# Minibinder design against a gammaproteobacterial TIR domain-containing protein

Target, a TIR domain-containing protein from Gammaproteobacteria: MVQFTTFDDLRRFNTNLRSNSQAILKASRTKSNKDTFLSHSSKDAEYLPGVIELLENHGASVYCDLGDDRMPETPNPETALIIKNQIKESRKLVVFVTTNSKDSKWVPWELGIGDASLSMSNVALLPAATTSYEQTWAKQEYLGIYRHIVWGQMQGDAKFSWLVYNYHDNTATRLRDWLR

Starting binder, 94 residues: MKKFTKEEIEKLEKEDKEFLKKFKKRIKEYQEIAKKILDYFENPGKYTEEEVKELKKDYENVKKGLREDAKEIERRQEEAFERNGGFLPIKEED

Predicted starting complex, target first:
């Protein structure tokens, strides 16, 4: 079975792999030479250094623009085109999702933009889920459409690793290979 | 845990594959609707208000169907996990 990352895992990643959290966030705001766009809720900002460290330790160079809570409740053409252009200039889209993202109207639009702009194979969700409720929610939302970044063991591997996982057919690609 | 005959396992695996084909067809429907929505964002004057309203309705309907499909996939995978003695190996994607 695959395991979602937990909020405690993300704090430990930042501590254990430690660069300065502020330096990580500052570097991620520079668009130049970045191949991976990281989307997130502004409410999840404290976990972003851990998420960025996870992805960059597997070969990504992450661009992350901190969310703006003043965005319209629903997408409009002008805002959606700005997001499309940011995603289009990337090779991969990762959407960090938590129960703070649960009712977001923007997550479905970003996933659709990523699919249309980059193809479905270059889009992944990264769910963080600690409680039984959060894990159930993450399994049921967007589960079969988009790949999930999860902790698991491929058939034939001796160890667990980070995987980009297709839940609908129980297949995966290793995160390092997916980001290559 | 119920023991399954070879014939029962083969039937259940066939049914799971058939459900997966249905799910992949709905994913294609979702992708086509999403492409039209992005085309609307890029070319707003190309679409009437009624066309946009219908497109948004179709988008919500297909997402609802995919959510129901995802729940069914979870149930089928839990059953496959149990059939395999609490183990379901993760295969490399093609």
């Amino acid at each position: 079975m695959v395991q979602f990352t937990t909020f405690d895992d993300l704090r430990r990643f930042n501590t254990n792999l430690r660069s300065n959290s502020q330096a990580i966030l500052k570097a991620s705001r520079t668009k130049s030479n970045k191949d991976t766009f990281l989307s997130h809720s502004s409410k999840d900002a404290e976990y972003l250094p851990g998420v960025i460290e996870l992805l960059e330790n597997h070969g990504a160079s992450v661009y992350c623009d901190l969310g703006d809570d003043r965005m319209p409740e629903t997408p409009n053409p002008e805002t959606a085109l700005i997001i499309k252009n940011q995603i289009k200039e990337s090779r991969k889209l990762v959407v960090f999702v938590t129960t703070n993202s649960k009712d977001s109207k923007w997550v479905p639009w970003e996933l659709g933009i990523g699919d249309a702009s980059l193809s479905m194979s270059n889009v992944a969700l990264l769910p963080a889920a600690t409680t039984s409720y959060e894990q159930t929610w993450a399994k049921q939302e967007y589960l079969g459409i988009y790949r999930h970044i999860v902790w698991g063991q491929m058939q034939g591997d001796a160890k667990f690793s980070w995987l980009v996982y297709n839940y609908h057919d129980n297949t995966a690609t290793r995160l390092r290979d997916w980001l290559r | 845990m119920k023991k399954f005959t070879k014939e029962e396992i083969e039937k259940l695996e066939k049914e799971d594959k058939e459900f997966l084909k249905k799910f992949k067809k709905r994913i294609k429907e979702y992708q086509e609707i999403a492409k039209k929505i992005l085309d609307y964002f890029e070319n707003p004057g190309k679409y009437t208000e009624e066309e946009v309203k219908e497109l948004k309705k179709d988008y919500e309907n297909v997402k609802k169907g995919l959510r129901e499909d995802a729940k069914e996939i979870e149930r089928r995978q839990e059953e496959a996990f149990e059939r395999n003695g609490g183990f379901l190996p993760i295969k490399e994607e093609d």

The binder's first helix lies along target residues including P77, K84, W109 and M120. Its second helix meets target E141, I145 and H168, and its C-terminal loop runs beside target M154, Q155 and N170 to R174.

All structures and binding outcomes here are predictions, with no measurements behind them. Each step replaces binder residues in the parent sequence, the best design so far, and replacements carry forward only where stated.

## 1. Q31->R and I90->E

Q31, in helix 1, hydrogen-bonds to target D115 and touches M120. I90, in the loop, nestles among target M154, L163, Y165, N170 and T171. The result is a large predicted loss, with no reliable bound structure. A carboxylate in this largely hydrophobic pocket is a plausible cause, though not isolated.

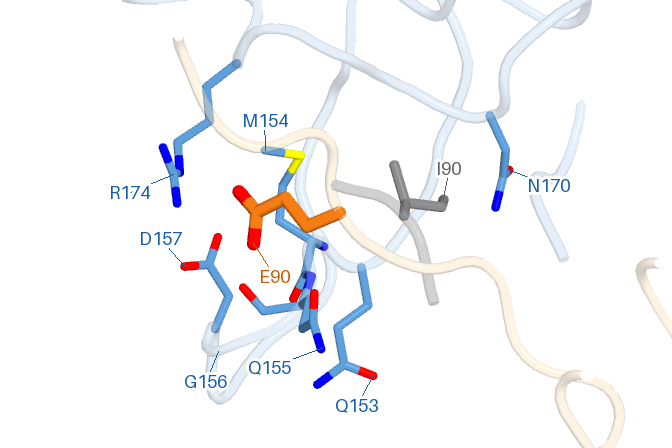
I90->E overlaid on the parent pose near target M154 and Q155, with the old side chain gray, the new one orange and target residues blue. The close-ups each come from a single predicted structure, whose polar contacts are dashed; the text counts only contacts that most of the models share.

## 2. Y40->Q and I90->D

Y40, in helix 1, only grazes target P77, while I90 fills its pocket. Predicted affinity is far lower, and the binding mode is uncertain. Since Y40 contributes little contact, suspicion falls on the short, charged aspartate.

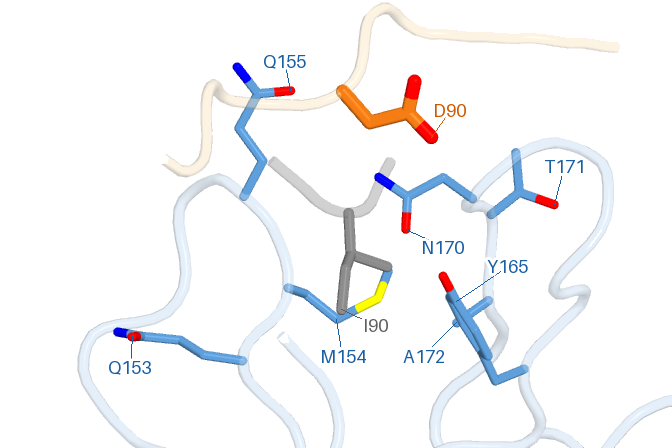
I90->D overlaid on the parent pose near target M154, Y165 and N170.

## 3. F23->W and E93->K

F23, in helix 1, rests against target G144 and H168. Loop residue E93 forms a salt bridge with target R147 and hydrogen-bonds to N166. The pair is predicted to be deleterious. W23 adds target I145, while K93 keeps the backbone bond to A172 but pairs with D169 instead of R147. The exchanged salt bridge or the bulkier ring could be responsible.

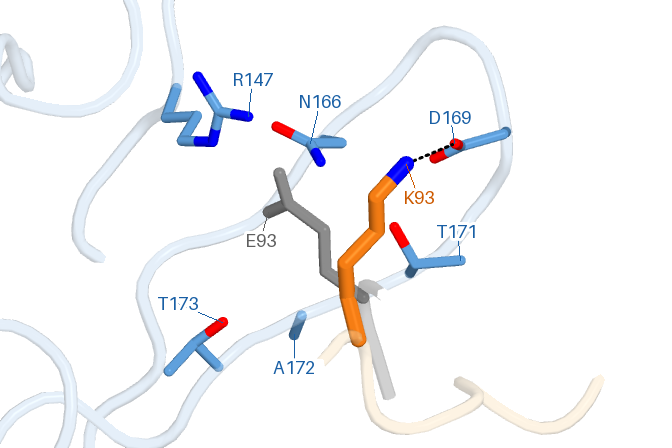
E93->K with target R147, N166 and D169.

## 4. E42->K, L66->V and Q77->F

E42 pairs with target K84. In helix 2, L66 touches target I145 and Q77 hydrogen-bonds to the Y167 backbone. The variant ranks far worse and cannot be placed reliably. Charge repulsion at K84, valine's shorter reach and a lost hydrogen bond may all contribute.

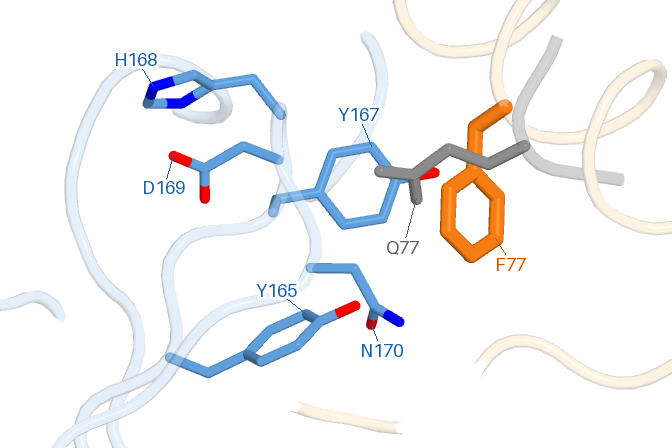
Q77->F near target Y165, Y167 and H168.

## 5. I90->R and E92->Y

I90 occupies the pocket, and E92 touches target M154 while pairing with R174. A large predicted loss follows, without a dependable complex. The pocket probably accepts positive charge no better than negative, although tyrosine also removes a salt bridge.

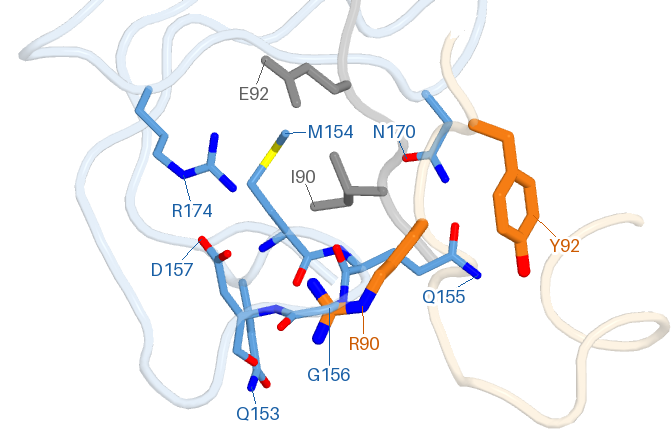
I90->R and E92->Y overlaid on the parent pose near target M154 and R174.

## 6. Y30->F, E74->N and I90->E

Y30 contacts target I145 and hydrogen-bonds to Y146, E74 skims target K139 and Q140, and I90 sits in the pocket. Predicted affinity is much lower, with no settled binding mode. Removing the Y30 hydroxyl may matter, but charge at position 90 is the thread shared with steps 1, 2 and 5.

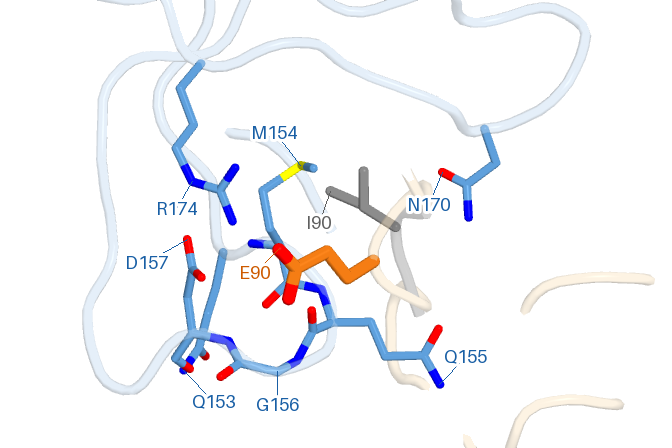
I90->E overlaid on the parent pose near target M154, Q155 and N170.

## 7. Q31->R, K63->F and R67->K

Q31 bonds to target D115, K63 brushes target P108, and R67 forms a salt bridge with target E141. The combination is predicted to be neutral. R31 pairs with D115, F63 lies against target P108, Y142 and I145, and K67 retains the bridge. Binder Y30 loses I145, possibly offsetting the additions. This tolerance of R31 further implicates E90 in step 1.

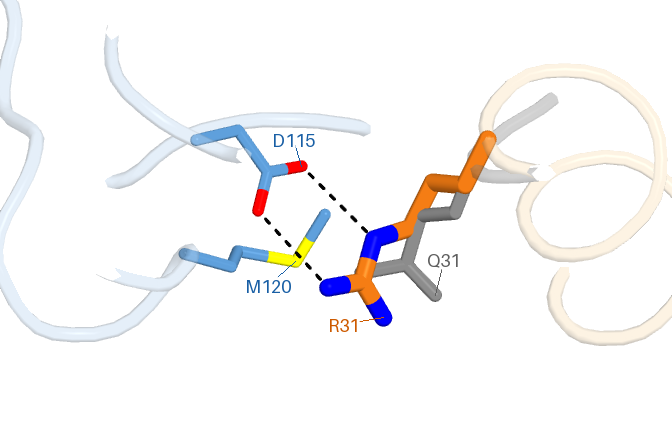
Q31->R with target D115 and M120.

## 8. F23->H, F41->L and Q77->L

F23 touches target G144 and H168, F41 covers target P77, A80 and W109, and Q77 bonds to the target Y167 backbone. This design ranks worse. H23 adds hydrogen bonds to both its partners, but L41 misses W109 and L77 makes only glancing contact. Those losses may outweigh the new polar bonds.

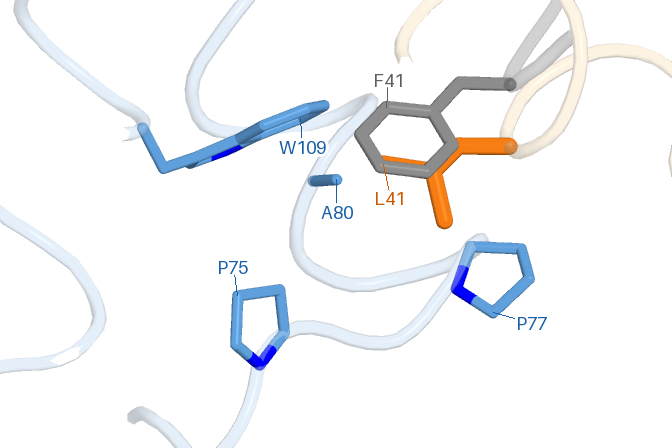
F41->L with target P77, A80 and W109.

## 9. I90->M and E93->Q

I90 fills the pocket, and E93 engages target R147 and N166. The outcome is a predicted loss, though the complex still forms in the model. M90 keeps the pocket contacts and adds target A172, consistent with a preference for nonpolar side chains. Q93 trades the salt bridge for a hydrogen bond and releases N166. Either replacement could carry the cost.

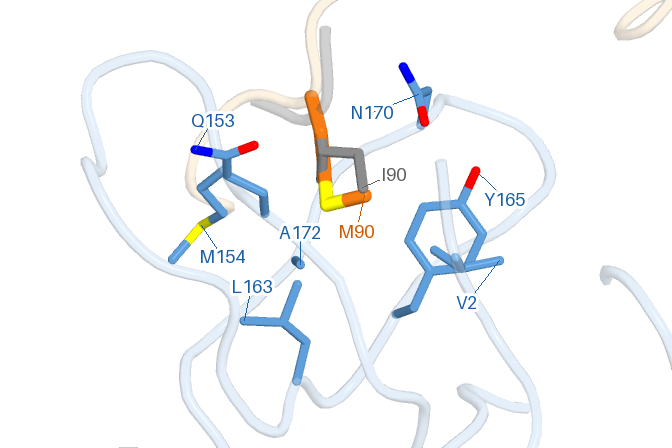
I90->M with target M154, L163, Y165 and A172.

## 10. L38->V and E93->Q

L38, in helix 1, leans on target I113, while E93 pairs with target R147. Predicted affinity is lower. V38 touches target K84, I113 and A116, and Q93 again makes only a hydrogen bond to R147. The recurrence casts suspicion on glutamine, although it never appears alone.

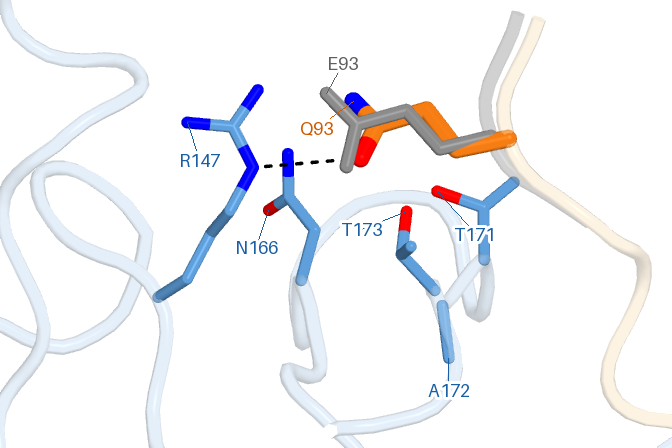
E93->Q with target R147, N166 and A172.

## 11. K28->R, E74->D and Q77->G

K28 has no lasting target contact, E74 grazes target K139 and Q140, and Q77 bonds to the target Y167 backbone. These replacements are predicted to be deleterious. R28 stays unengaged, D74 just reaches K139, and G77 loses contact. Glycine may also destabilize helix 2.

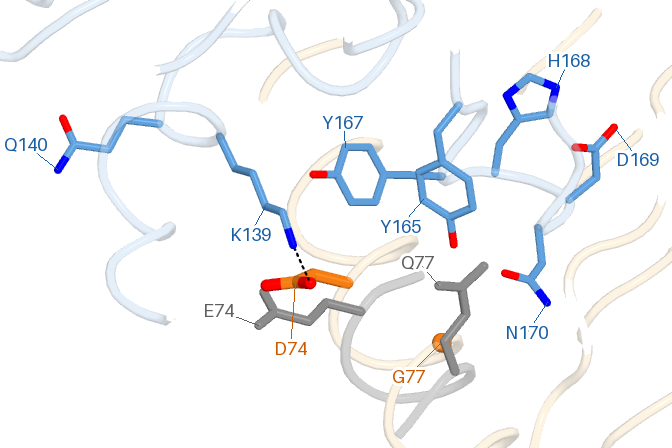
E74->D and Q77->G near target K139, Q140 and Y167.

## 12. R67->Q and P89->E

R67 pairs with target E141, and loop residue P89 lies against target Q155. The variant ranks worse. E89 gains a hydrogen bond to Q155, but Q67 hardly reaches E141. The missing salt bridge is a likely cost, and removing proline may loosen the loop.

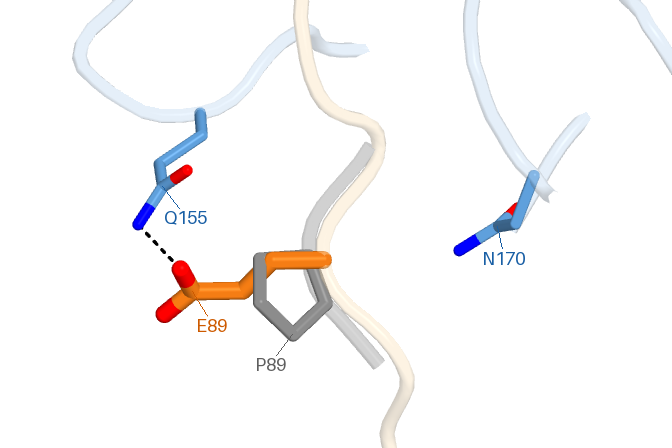
P89->E with target Q155 and N170.

## 13. F41->L, L66->M and E93->L

F41 covers target P77, A80 and W109, L66 touches I145, and E93 engages R147 and N166. Predicted affinity is about unchanged. L41 contacts target P77 and L81, while M66 reaches W109, perhaps compensating for the missing phenyl ring. L93 rests on target T171 and keeps the A172 backbone bond. The R147 salt bridge therefore seems dispensable in this combination.

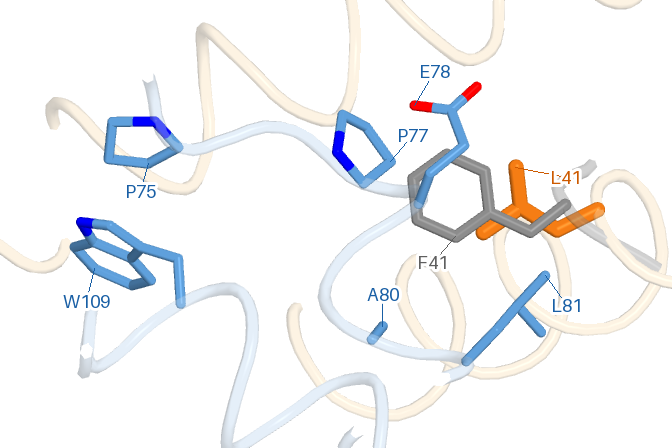
F41->L with target P77, L81 and W109.

## 14. R67->K, I73->F and Q77->R

In helix 2, R67 pairs with target E141, I73 touches H168, and Q77 bonds to the Y167 backbone. The design ranks level with the parent sequence, which is retained. K67 preserves the bridge, F73 and R77 both lie against target Y167, and R77 hydrogen-bonds to Y165. Binder E93 loses its bond to N166, which may cancel any benefit.

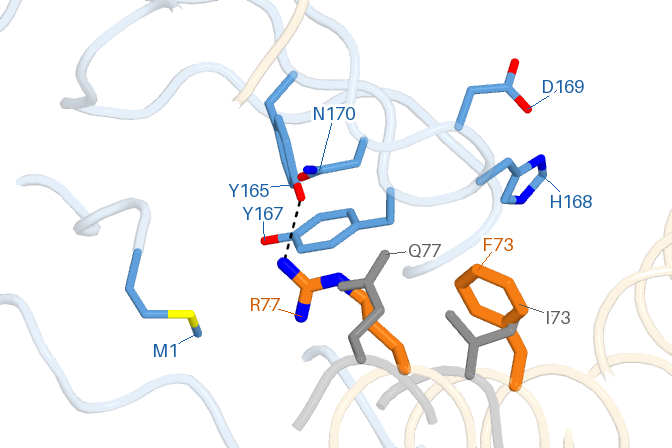
I73->F and Q77->R with target Y165, Y167 and H168.

## 15. K91->E and E93->S

K91 makes backbone hydrogen bonds with target N170 and A172, and E93 binds R147, N166 and A172. The predicted loss is large, leaving no trustworthy complex. Serine gives up the salt bridge without offering leucine's packing, and E91 might be repelled by target D169. The known contacts do not settle the cause.

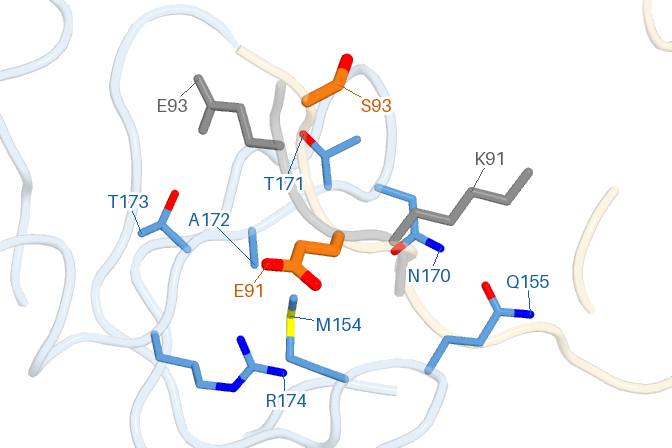
K91->E and E93->S overlaid on the parent pose near target N170, A172 and R174.

## 16. Q31->E and Q77->R

Q31 contacts target D115 and M120, and Q77 bonds to the target Y167 backbone. Together the replacements give a large predicted gain, and both enter the parent sequence.

E31 hydrogen-bonds to the M120 backbone. R77 bonds to target Y165 and lies along Y167, a good setting for a long, cationic side chain. Binder K35 also reaches target A116, and I73 reaches Y167. However, R77 makes the same contacts in the neutral step 14, so neither replacement can take sole credit.

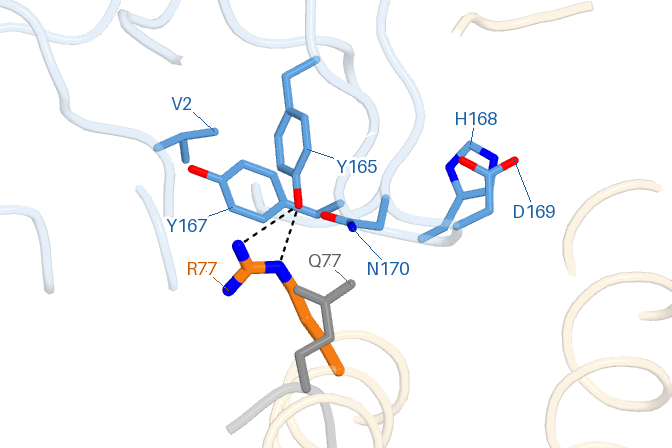
Q77->R with target Y165 and Y167.

## 17. K24->Y, A34->I and F87->I

In helix 1, K24 skims target H168 and A34 scarcely reaches target G112 and A116. Loop residue F87 has no lasting target contact. Against the new parent sequence, the set is predicted to be beneficial, and all three replacements carry forward.

Y24 both contacts and hydrogen-bonds to H168, I34 fills the space over G112 and A116, and I87 remains unengaged. Binder Y30 and L66 pick up target Y142, while E31 loses its M120 bond. Closer packing along helix 1 probably helps, though the contributions are not separated.

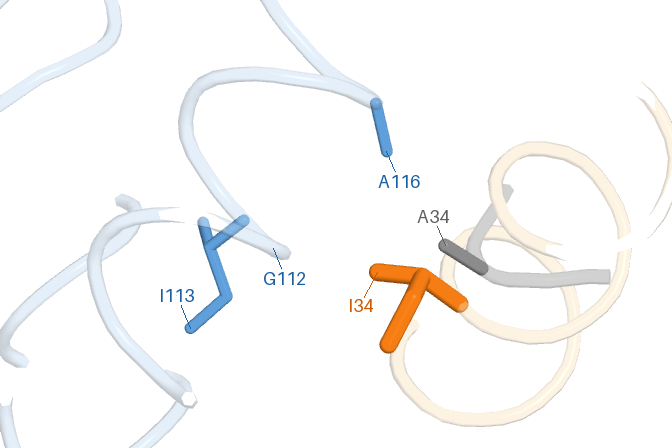
A34->I with target G112, I113 and A116.

## The final design

The best design carries K24->Y, Q31->E, A34->I, Q77->R and F87->I. It ranks far better than the start, with a confidently predicted interface.

Final sequence: MKKFTKEEIEKLEKEDKEFLKKFYKRIKEYEEIIKKILDYFENPGKYTEEEVKELKKDYENVKKGLREDAKEIERRREEAFERNGGILPIKEED

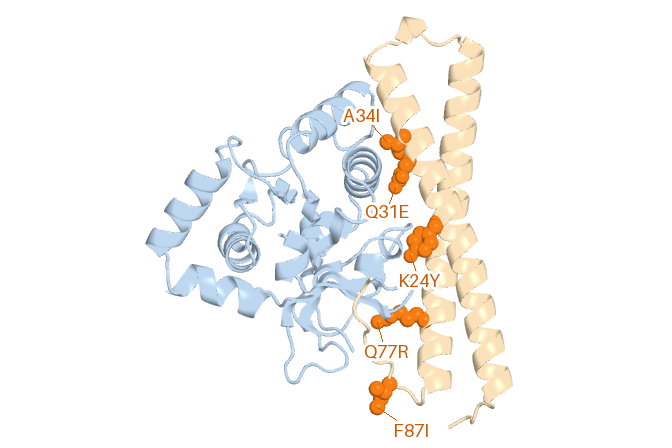
The final complex, with the target pale blue, the binder pale orange and side chains that differ from the start as orange spheres.

## What the predictions favor

In the loop, the predictions favor isoleucine at binder position 90, against target M154, L163 and Y165, with neighboring backbone bonds to N170 and A172. Glutamates at 92 and 93 complement target R174 and R147, although leucine at 93 is tolerated in one combination.

Helix 1 suits tyrosine at 24 beside target H168, isoleucine at 34 over G112 and A116, and hydrophobic coverage of P77 and W109 around position 41. Binder E42 pairs with target K84. E31 belongs to the best design despite lying near the like charge of target D115, so its role remains unclear.

Helix 2 favors a positive residue at 67 for target E141, nonpolar residues at 66 and 73 for I145, and arginine at 77, which in the final model meets target Y165, Y167 and E134.

The clearest thing to avoid is charge at position 90. Glutamine at 67 or 93, lysine at 42, E91 with S93, and glycine, leucine or phenylalanine at 77 also accompany predicted losses, though always alongside other replacements.